Interviewer: The starting design is a nanobody against a bacterial DUF7716 domain-containing protein.

Target: MNNFVVNAFYKIDDLIALVRDKRDRDAIYMVYVEKDTGDLRSGMDVYVGDVPDFDDEDNEVLPESVVELGLEQGYMREHLQDVVDLAYKQKPTASIDEVIKCLNHYSKYDDFLDLN

Nanobody: QVQLQESGGGLVQAGGSLRLSCTTSGFSVSRFPMSWFRQAPGEEREFVGEIGPEDGETRYADSVKGRFTISRDNAKNTFYLQMNSLKTEDTAVYYCARGLLVVRGGEVGVRYDPWGQGTQVTVSS

Predicted structure:
Amino acid sequence: MNNFVVNAFYKIDDLIALVRDKRDRDAIYMVYVEKDTGDLRSGMDVYVGDVPDFDDEDNEVLPESVVELGLEQGYMREHLQDVVDLAYKQKPTASIDEVIKCLNHYSKYDDFLDLN
Amino acid sequence: QVQLQESGGGLVQAGGSLRLSCTTSGFSVSRFPMSWFRQAPGEEREFVGEIGPEDGETRYADSVKGRFTISRDNAKNTFYLQMNSLKTEDTAVYYCARGLLVVRGGEVGVRYDPWGQGTQVTVSS
């Protein structure tokens, strides 16, 4: 149970905690969401899956499992890590909901939300 | 559209054999855990066995170990339940299901979605 499992659904709340605690750092992954999800919400499932590949023309190709599950890209690993780390650096007592706000802000504006 | 369809059920005498098929569309059977369940009248749905996604490792309920074998044919996008030495207790509707890994509280579990509609197996004495 110490391994960070890829190709699985997580609640976003639990994933944020694992990323905060740096439990994901030995894994290569991308976070996917259901199509037309809009903003992330507490208690919502996200899919931690393999990173996309590239075809002979350098077009990005989503993993077959992601396509088969009807998912779309949500967050690159590095962006998720950066947002979570900065949120807790700004406010060590940040709630999960506040971190989710930072993620949604980043997704919308490509910028970090100031918590203080 | 993701779909699963069981076939191969029927009436068989105790001690006989039967092979069930689960033909899938809309996903690759090699990418997900795939499971067989069964349900006798008035009982809860019971796990029968499962084949894993990557290396094809199988596991079985104690009640069927040594008699049932799960296999997969990736080219036909189908997986199978070979049932040997059948007993009257094996009488049930058999369902196939796709497994999805789910992590909750650090524990890895499986959610089953979708399920097939089931195929009846009846073992007579």
């Amino acid at each position: 149970m110490n391994n960070f499992v890829v190709n699985a659904f997580y609640k976003i709340d639990d994933l944020i905690a694992l990323v905060r605690d740096k439990r994901d750092r030995d894994a290569i992954y991308m976070v996917y969401v259901e199509k037309d999800t809009g903003d992330l919400r507490s208690g919502m499932d996200v899919y931690v899956g393999d990173v996309p590949d590239f075809d002979d023309e350098d077009n990005e190709v989503l993993p077959e499992s992601v396509v088969e599950l009807g998912l779309e890209q949500g967050y690159m690993r590095e962006h998720l890590q950066d947002v979570v780390d900065l949120a807790y650096k700004q406010k060590p007592t940040a709630s999960i909901d506040e971190v989710i706000k930072c993620l949604n802000h980043y997704s919308k504006y490509d910028d970090f939300l100031d918590l203080n | 559209q993701v779909q699963l369809q069981e076939s191969g059920g029927g009436l068989v005498q105790a001690g006989g054999s039967l092979r069930l098929s689960c033909t899938t569309s809309g996903f690759s059977v090699s990418r997900f855990p795939m499971s067989w369940f069964r349900q006798a009248p008035g009982e809860e749905r019971e796990f029968v066995g499962e084949i894993g996604p990557e290396d094809g490792e199988t596991r079985y309920a104690d009640s069927v170990k040594g008699r049932f074998t799960i296999s997969r044919d990736n080219a036909k996008n189908t997986f199978y339940l070979q049932m040997n030495s059948l007993k009257t207790e094996d009488t049930a509707v058999y369902y196939c299901a796709r497994g999805l890994l789910v992590v909750r509280g650090g524990e890895v579990g499986v959610r089953y979605d979708p399920w097939g509609q089931g195929t009846q197996v009846t073992v007579s004495s």

How does it sit?

Designer: All structures and outcomes here are computed, not measured. Numbering is sequential, without an antibody scheme. The binder's CDR1 meets an acidic helical patch, with Phe27 and Ser28 at target Glu68, Arg31 salt-bridging target Glu64, and Phe32 against target Ser65 and Leu69. In CDR3, Leu100 rests on target Phe9 and Leu69, Leu101 and Val103 pair backbones with target Phe9, and Arg104 and Arg111 salt-bridge target Asp45.

Interviewer: Would Asp55 to Ser hurt binding?

Designer: No, it is predicted to have no real effect. Neither side chain at this CDR2 position steadily reaches the target, and the start remains the parent sequence.

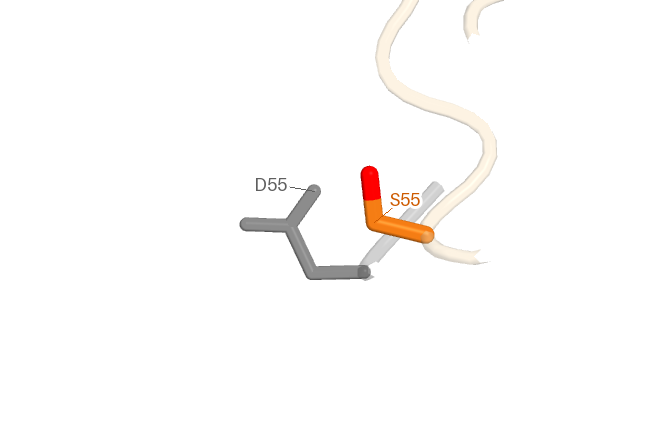
Asp55 to Ser, old side chain gray and new orange, with no target residues (blue in other close-ups) near enough to draw. The close-ups each come from a single predicted structure, whose polar contacts are dashed; the text follows the consensus of the predictions, so the two can differ.

Interviewer: Is Arg31 to Tyr with Gly105 to Ser an improvement or a regression?

Designer: Neither; the mutant is predicted to perform on par. Tyr31 still leans on target Glu64 without the salt bridge, suggesting that charge pair is dispensable. Binder position 105 only grazes target Asp14 either way.

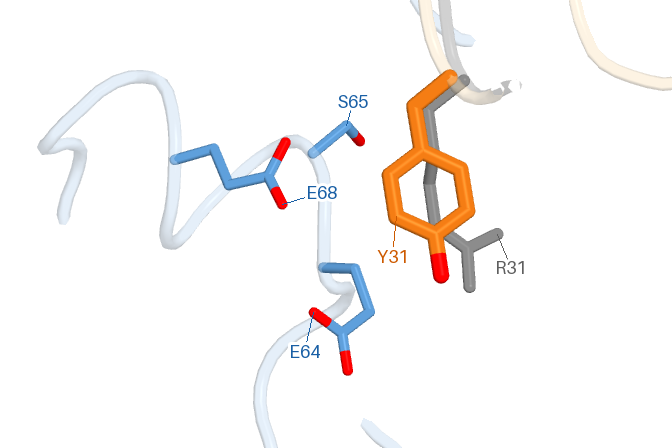
Arg31 to Tyr, with target Glu64, Ser65 and Glu68.

Interviewer: What happens with Leu101 to Thr?

Designer: Predicted binding improves, and this becomes the parent sequence. Threonine keeps leucine's contacts with target Ala8 and Phe9, so nothing local explains the gain. Farther away, binder Arg31 adds contact with target Ser65 and a salt bridge to target Glu68.

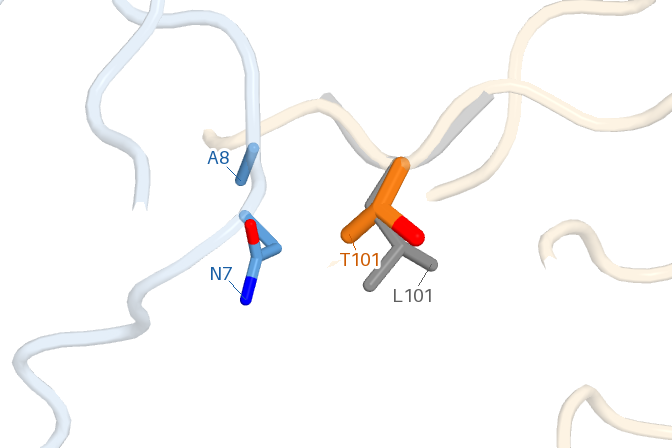
Leu101 to Thr, with target Asn7 and Ala8.

Interviewer: Does Phe32 to Thr with Leu100 to Trp weaken or strengthen the grip?

Designer: It greatly weakens the modelled grip. Trp100 spreads from target Phe9 onto the helical patch, but Thr32 loses phenylalanine's hold on target Glu68 and Leu69, and neighboring CDR1 contacts loosen. Either the missing ring or the added bulk could be responsible.

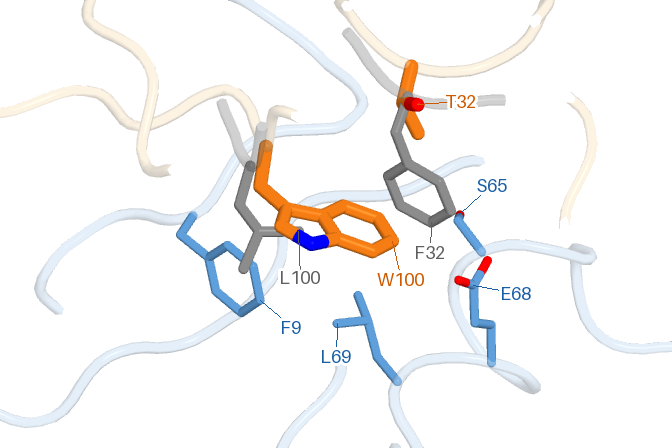
Leu100 to Trp and Phe32 to Thr, with target Phe9, Ser65, Glu68 and Leu69.

Interviewer: Briefly, Thr101 to Asp and binding?

Designer: It impairs predicted binding. The contacts with target Ala8 and Phe9 survive, so the cost may lie in bringing negative charge to an acidic target.

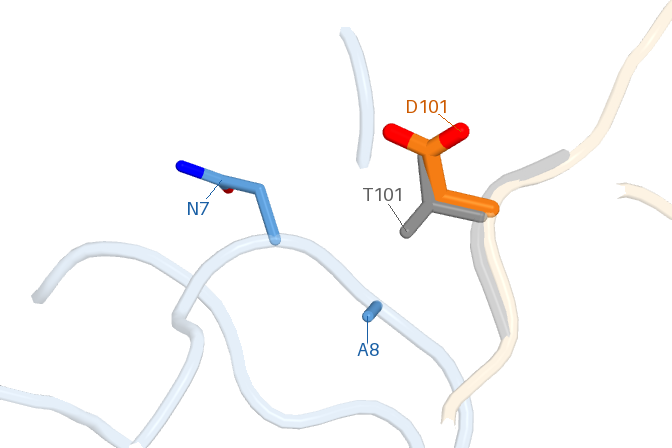
Thr101 to Asp, with target Asn7 and Ala8.

Interviewer: Would Thr101 to Tyr with Arg104 to Tyr hurt?

Designer: No, little change is expected. Tyr101 keeps the backbone pairing. Tyr104 trades the salt bridge to target Asp45 for a hydrogen bond and lies against target Tyr10 as well as Lys11, which may compensate.

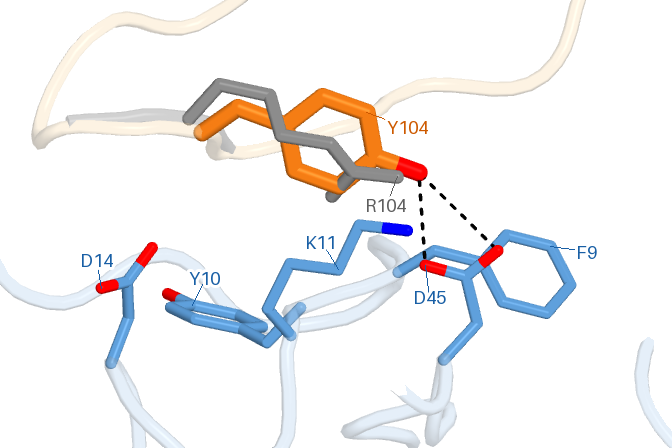
Arg104 to Tyr, with target Tyr10, Lys11 and Asp45.

Interviewer: Is Leu100 to Tyr a step forward or back?

Designer: Neither, by prediction, so the parent sequence stays. The ring rests on target Phe9 as leucine does. Binder Arg98 gains a hydrogen bond to the backbone of target Glu68, while binder Arg111 loses its salt bridge to target Asp45.

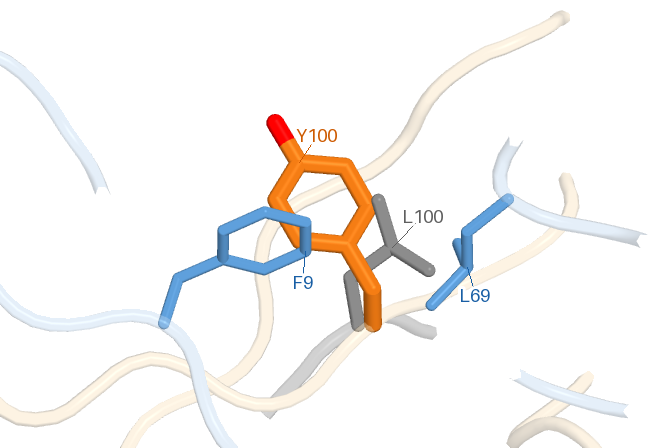
Leu100 to Tyr, with target Phe9 and Leu69.

Interviewer: What if we go with Arg31 to Lys and Arg98 to Tyr?

Designer: Computed binding gets much weaker. Lys31 touches target Glu64 but, despite its charge, bridges neither glutamate. Position 98 in CDR3 only brushes target Leu69 before and after. Since Tyr31 is tolerated without a salt bridge, losing Arg98 may matter, though this mutant cannot separate the replacements.

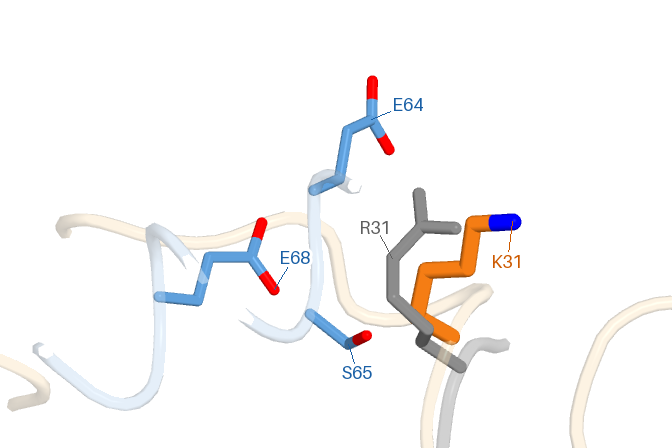
Arg31 to Lys, with target Glu64, Ser65 and Glu68.

Interviewer: Does Phe27 to Met loosen or tighten the hold?

Designer: The predicted hold is essentially unchanged. Methionine only skims target Glu68, where the ring sits snugly, so that packing seems to contribute little here.

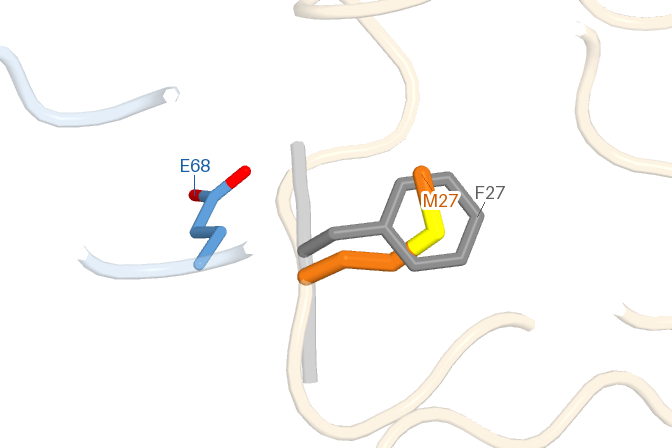
Phe27 to Met, with target Glu68.

Interviewer: And Thr101 to Leu with Val110 to Thr?

Designer: That impairs modelled binding. Leu101 keeps the same strand contacts, though binder Arg31 leaves target Ser65. Position 110 in CDR3 has no lasting target contact either way. Undoing the earlier gain could account for the loss, but Thr110 may contribute.

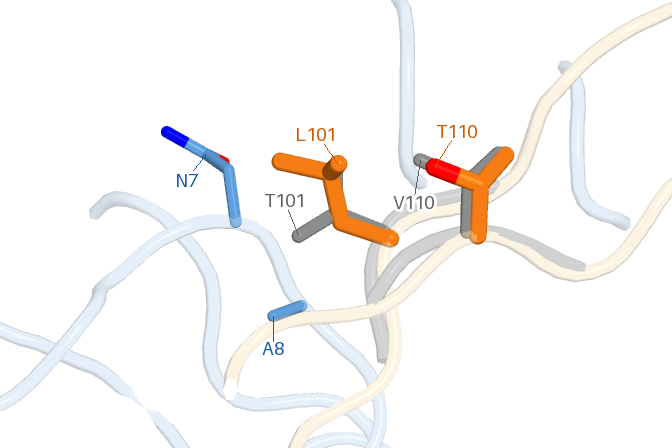
Thr101 to Leu and Val110 to Thr, with target Asn7 and Ala8.

Interviewer: Would Leu100 to Phe with Thr101 to Glu hurt?

Designer: Yes, it is predicted to hurt badly. Phe100 reaches beyond target Phe9 to target Tyr47 and Leu69, and Glu101 keeps the backbone pairing, but the binder shifts and CDR1 loses contacts with target Glu64 and Glu68. An acid at 101 may again be unwelcome, although the ring could share the blame.

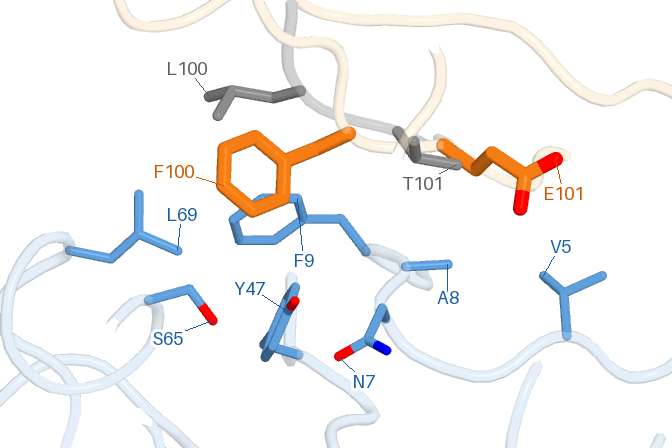
Thr101 to Glu and Leu100 to Phe, with target Ala8, Phe9, Tyr47 and Leu69.

Interviewer: Is Ser28 to Ala with Arg31 to Asn an improvement or a regression?

Designer: A predicted improvement, and both replacements join Thr101 in the parent sequence. Ala28 gives up the hydroxyl's hydrogen bond to target Glu68 but keeps the backbone one. Asn31 replaces the salt bridges to target Glu64 and Glu68 with hydrogen bonds. A short amide may cost less to hold still than flexible arginine, but neither replacement can take sole credit.

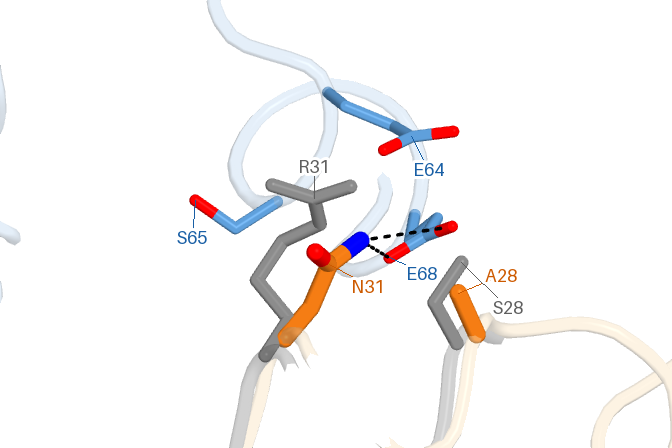
Arg31 to Asn and Ser28 to Ala, with target Glu64, Ser65 and Glu68.

Interviewer: What happens with Asn31 to Asp and Arg98 to Gly?

Designer: Predicted binding falls sharply. Asp31 puts negative charge beside target Glu64 and Glu68, where asparagine donates hydrogen bonds, so repulsion is plausible. Gly98 loses a glancing contact with target Leu69 and might also loosen CDR3.

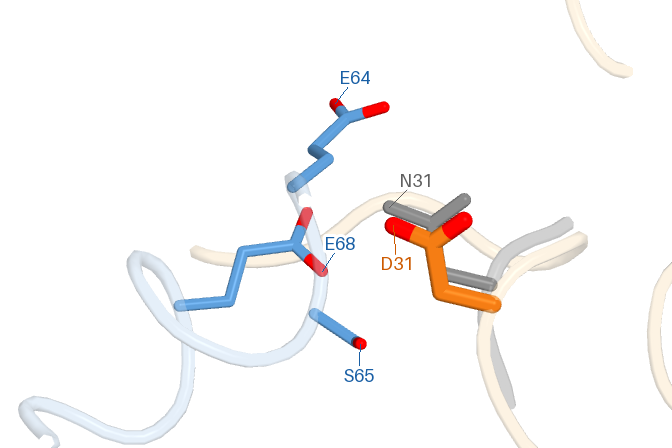
Asn31 to Asp, with target Glu64, Ser65 and Glu68.

Interviewer: Does Phe27 to His with Leu100 to Phe weaken or strengthen the grip?

Designer: It is expected to weaken it greatly. His27 still meets target Glu68 and Phe100 still meets target Phe9, so the contacts leave the drop unexplained.

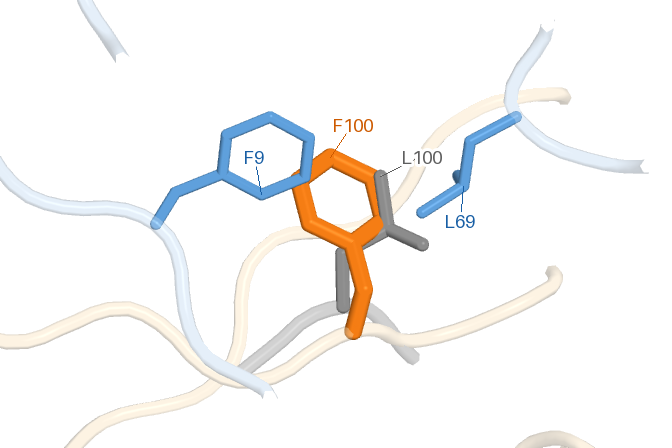
Leu100 to Phe, with target Phe9 and Leu69.

Interviewer: Briefly, Pro33 to Ile with Thr101 to Leu?

Designer: It improves predicted binding and becomes the parent sequence. Position 33 in CDR1 makes no steady target contact either way, and Leu101 keeps threonine's contacts, while binder Leu100 regains target Leu69. Since leucine at 101 fares worse than threonine elsewhere, Ile33 may help indirectly through loop shape, though no mutant isolates it.

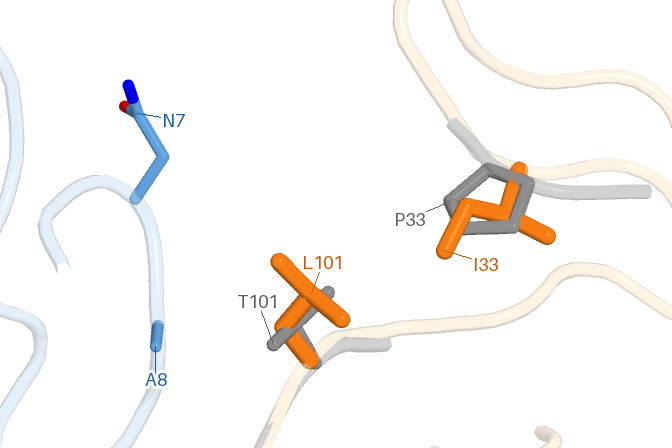
Thr101 to Leu and Pro33 to Ile, with target Asn7 and Ala8.

Interviewer: Would Gly26 to Asn with Phe27 to His hurt?

Designer: Yes, it is predicted to hurt. Asn26 turns glycine's faint contact with target Glu68 into packing and a hydrogen bond, but His27 loses phenylalanine's contact there. CDR1 may prefer glycine's backbone freedom or a nonpolar side chain at 27.

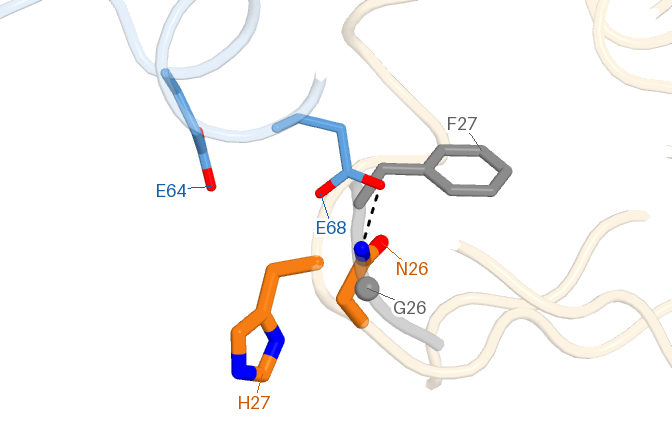
Gly26 to Asn and Phe27 to His, the old binder laid onto the new pose, with target Glu64 and Glu68.

Interviewer: Which design comes out best?

Designer: The one carrying Ser28 to Ala, Arg31 to Asn and Pro33 to Ile, with position 101 back at leucine. It is predicted to bind far better than the start, with a confidently modelled interface.

Its sequence: QVQLQESGGGLVQAGGSLRLSCTTSGFAVSNFIMSWFRQAPGEEREFVGEIGPEDGETRYADSVKGRFTISRDNAKNTFYLQMNSLKTEDTAVYYCARGLLVVRGGEVGVRYDPWGQGTQVTVSS

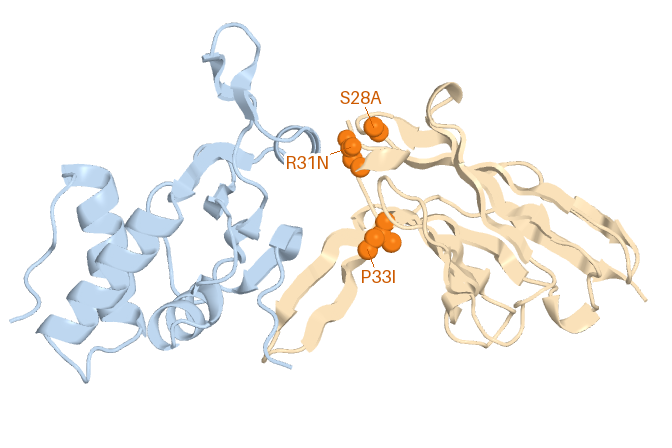
The final complex, target pale blue and binder pale orange, with side chains that differ from the start as orange spheres.

Interviewer: So what does this target want from a binder?

Designer: Along the target's strand, the predictions favor backbone pairing from binder positions 101 and 103 to target Phe9. Position 101 suits uncharged leucine or threonine, depending on the surrounding sequence. Binder Leu100 spans target Phe9 and Leu69, and binder Arg104 and Arg111 answer target Asp45, with tyrosine tolerated at 100 or 104.

At the acidic helical patch, they favor a binder with a nonpolar residue at 27, Ala28 together with a hydrogen-bonding Asn31, and the ring of Phe32, with Ile33 beside it. They disfavor acids at binder positions 31 and 101. Mutants that lose Phe32 or Arg98, put histidine at 27, or put phenylalanine or tryptophan at 100 also fare poorly, though each of those replacements appears only alongside another.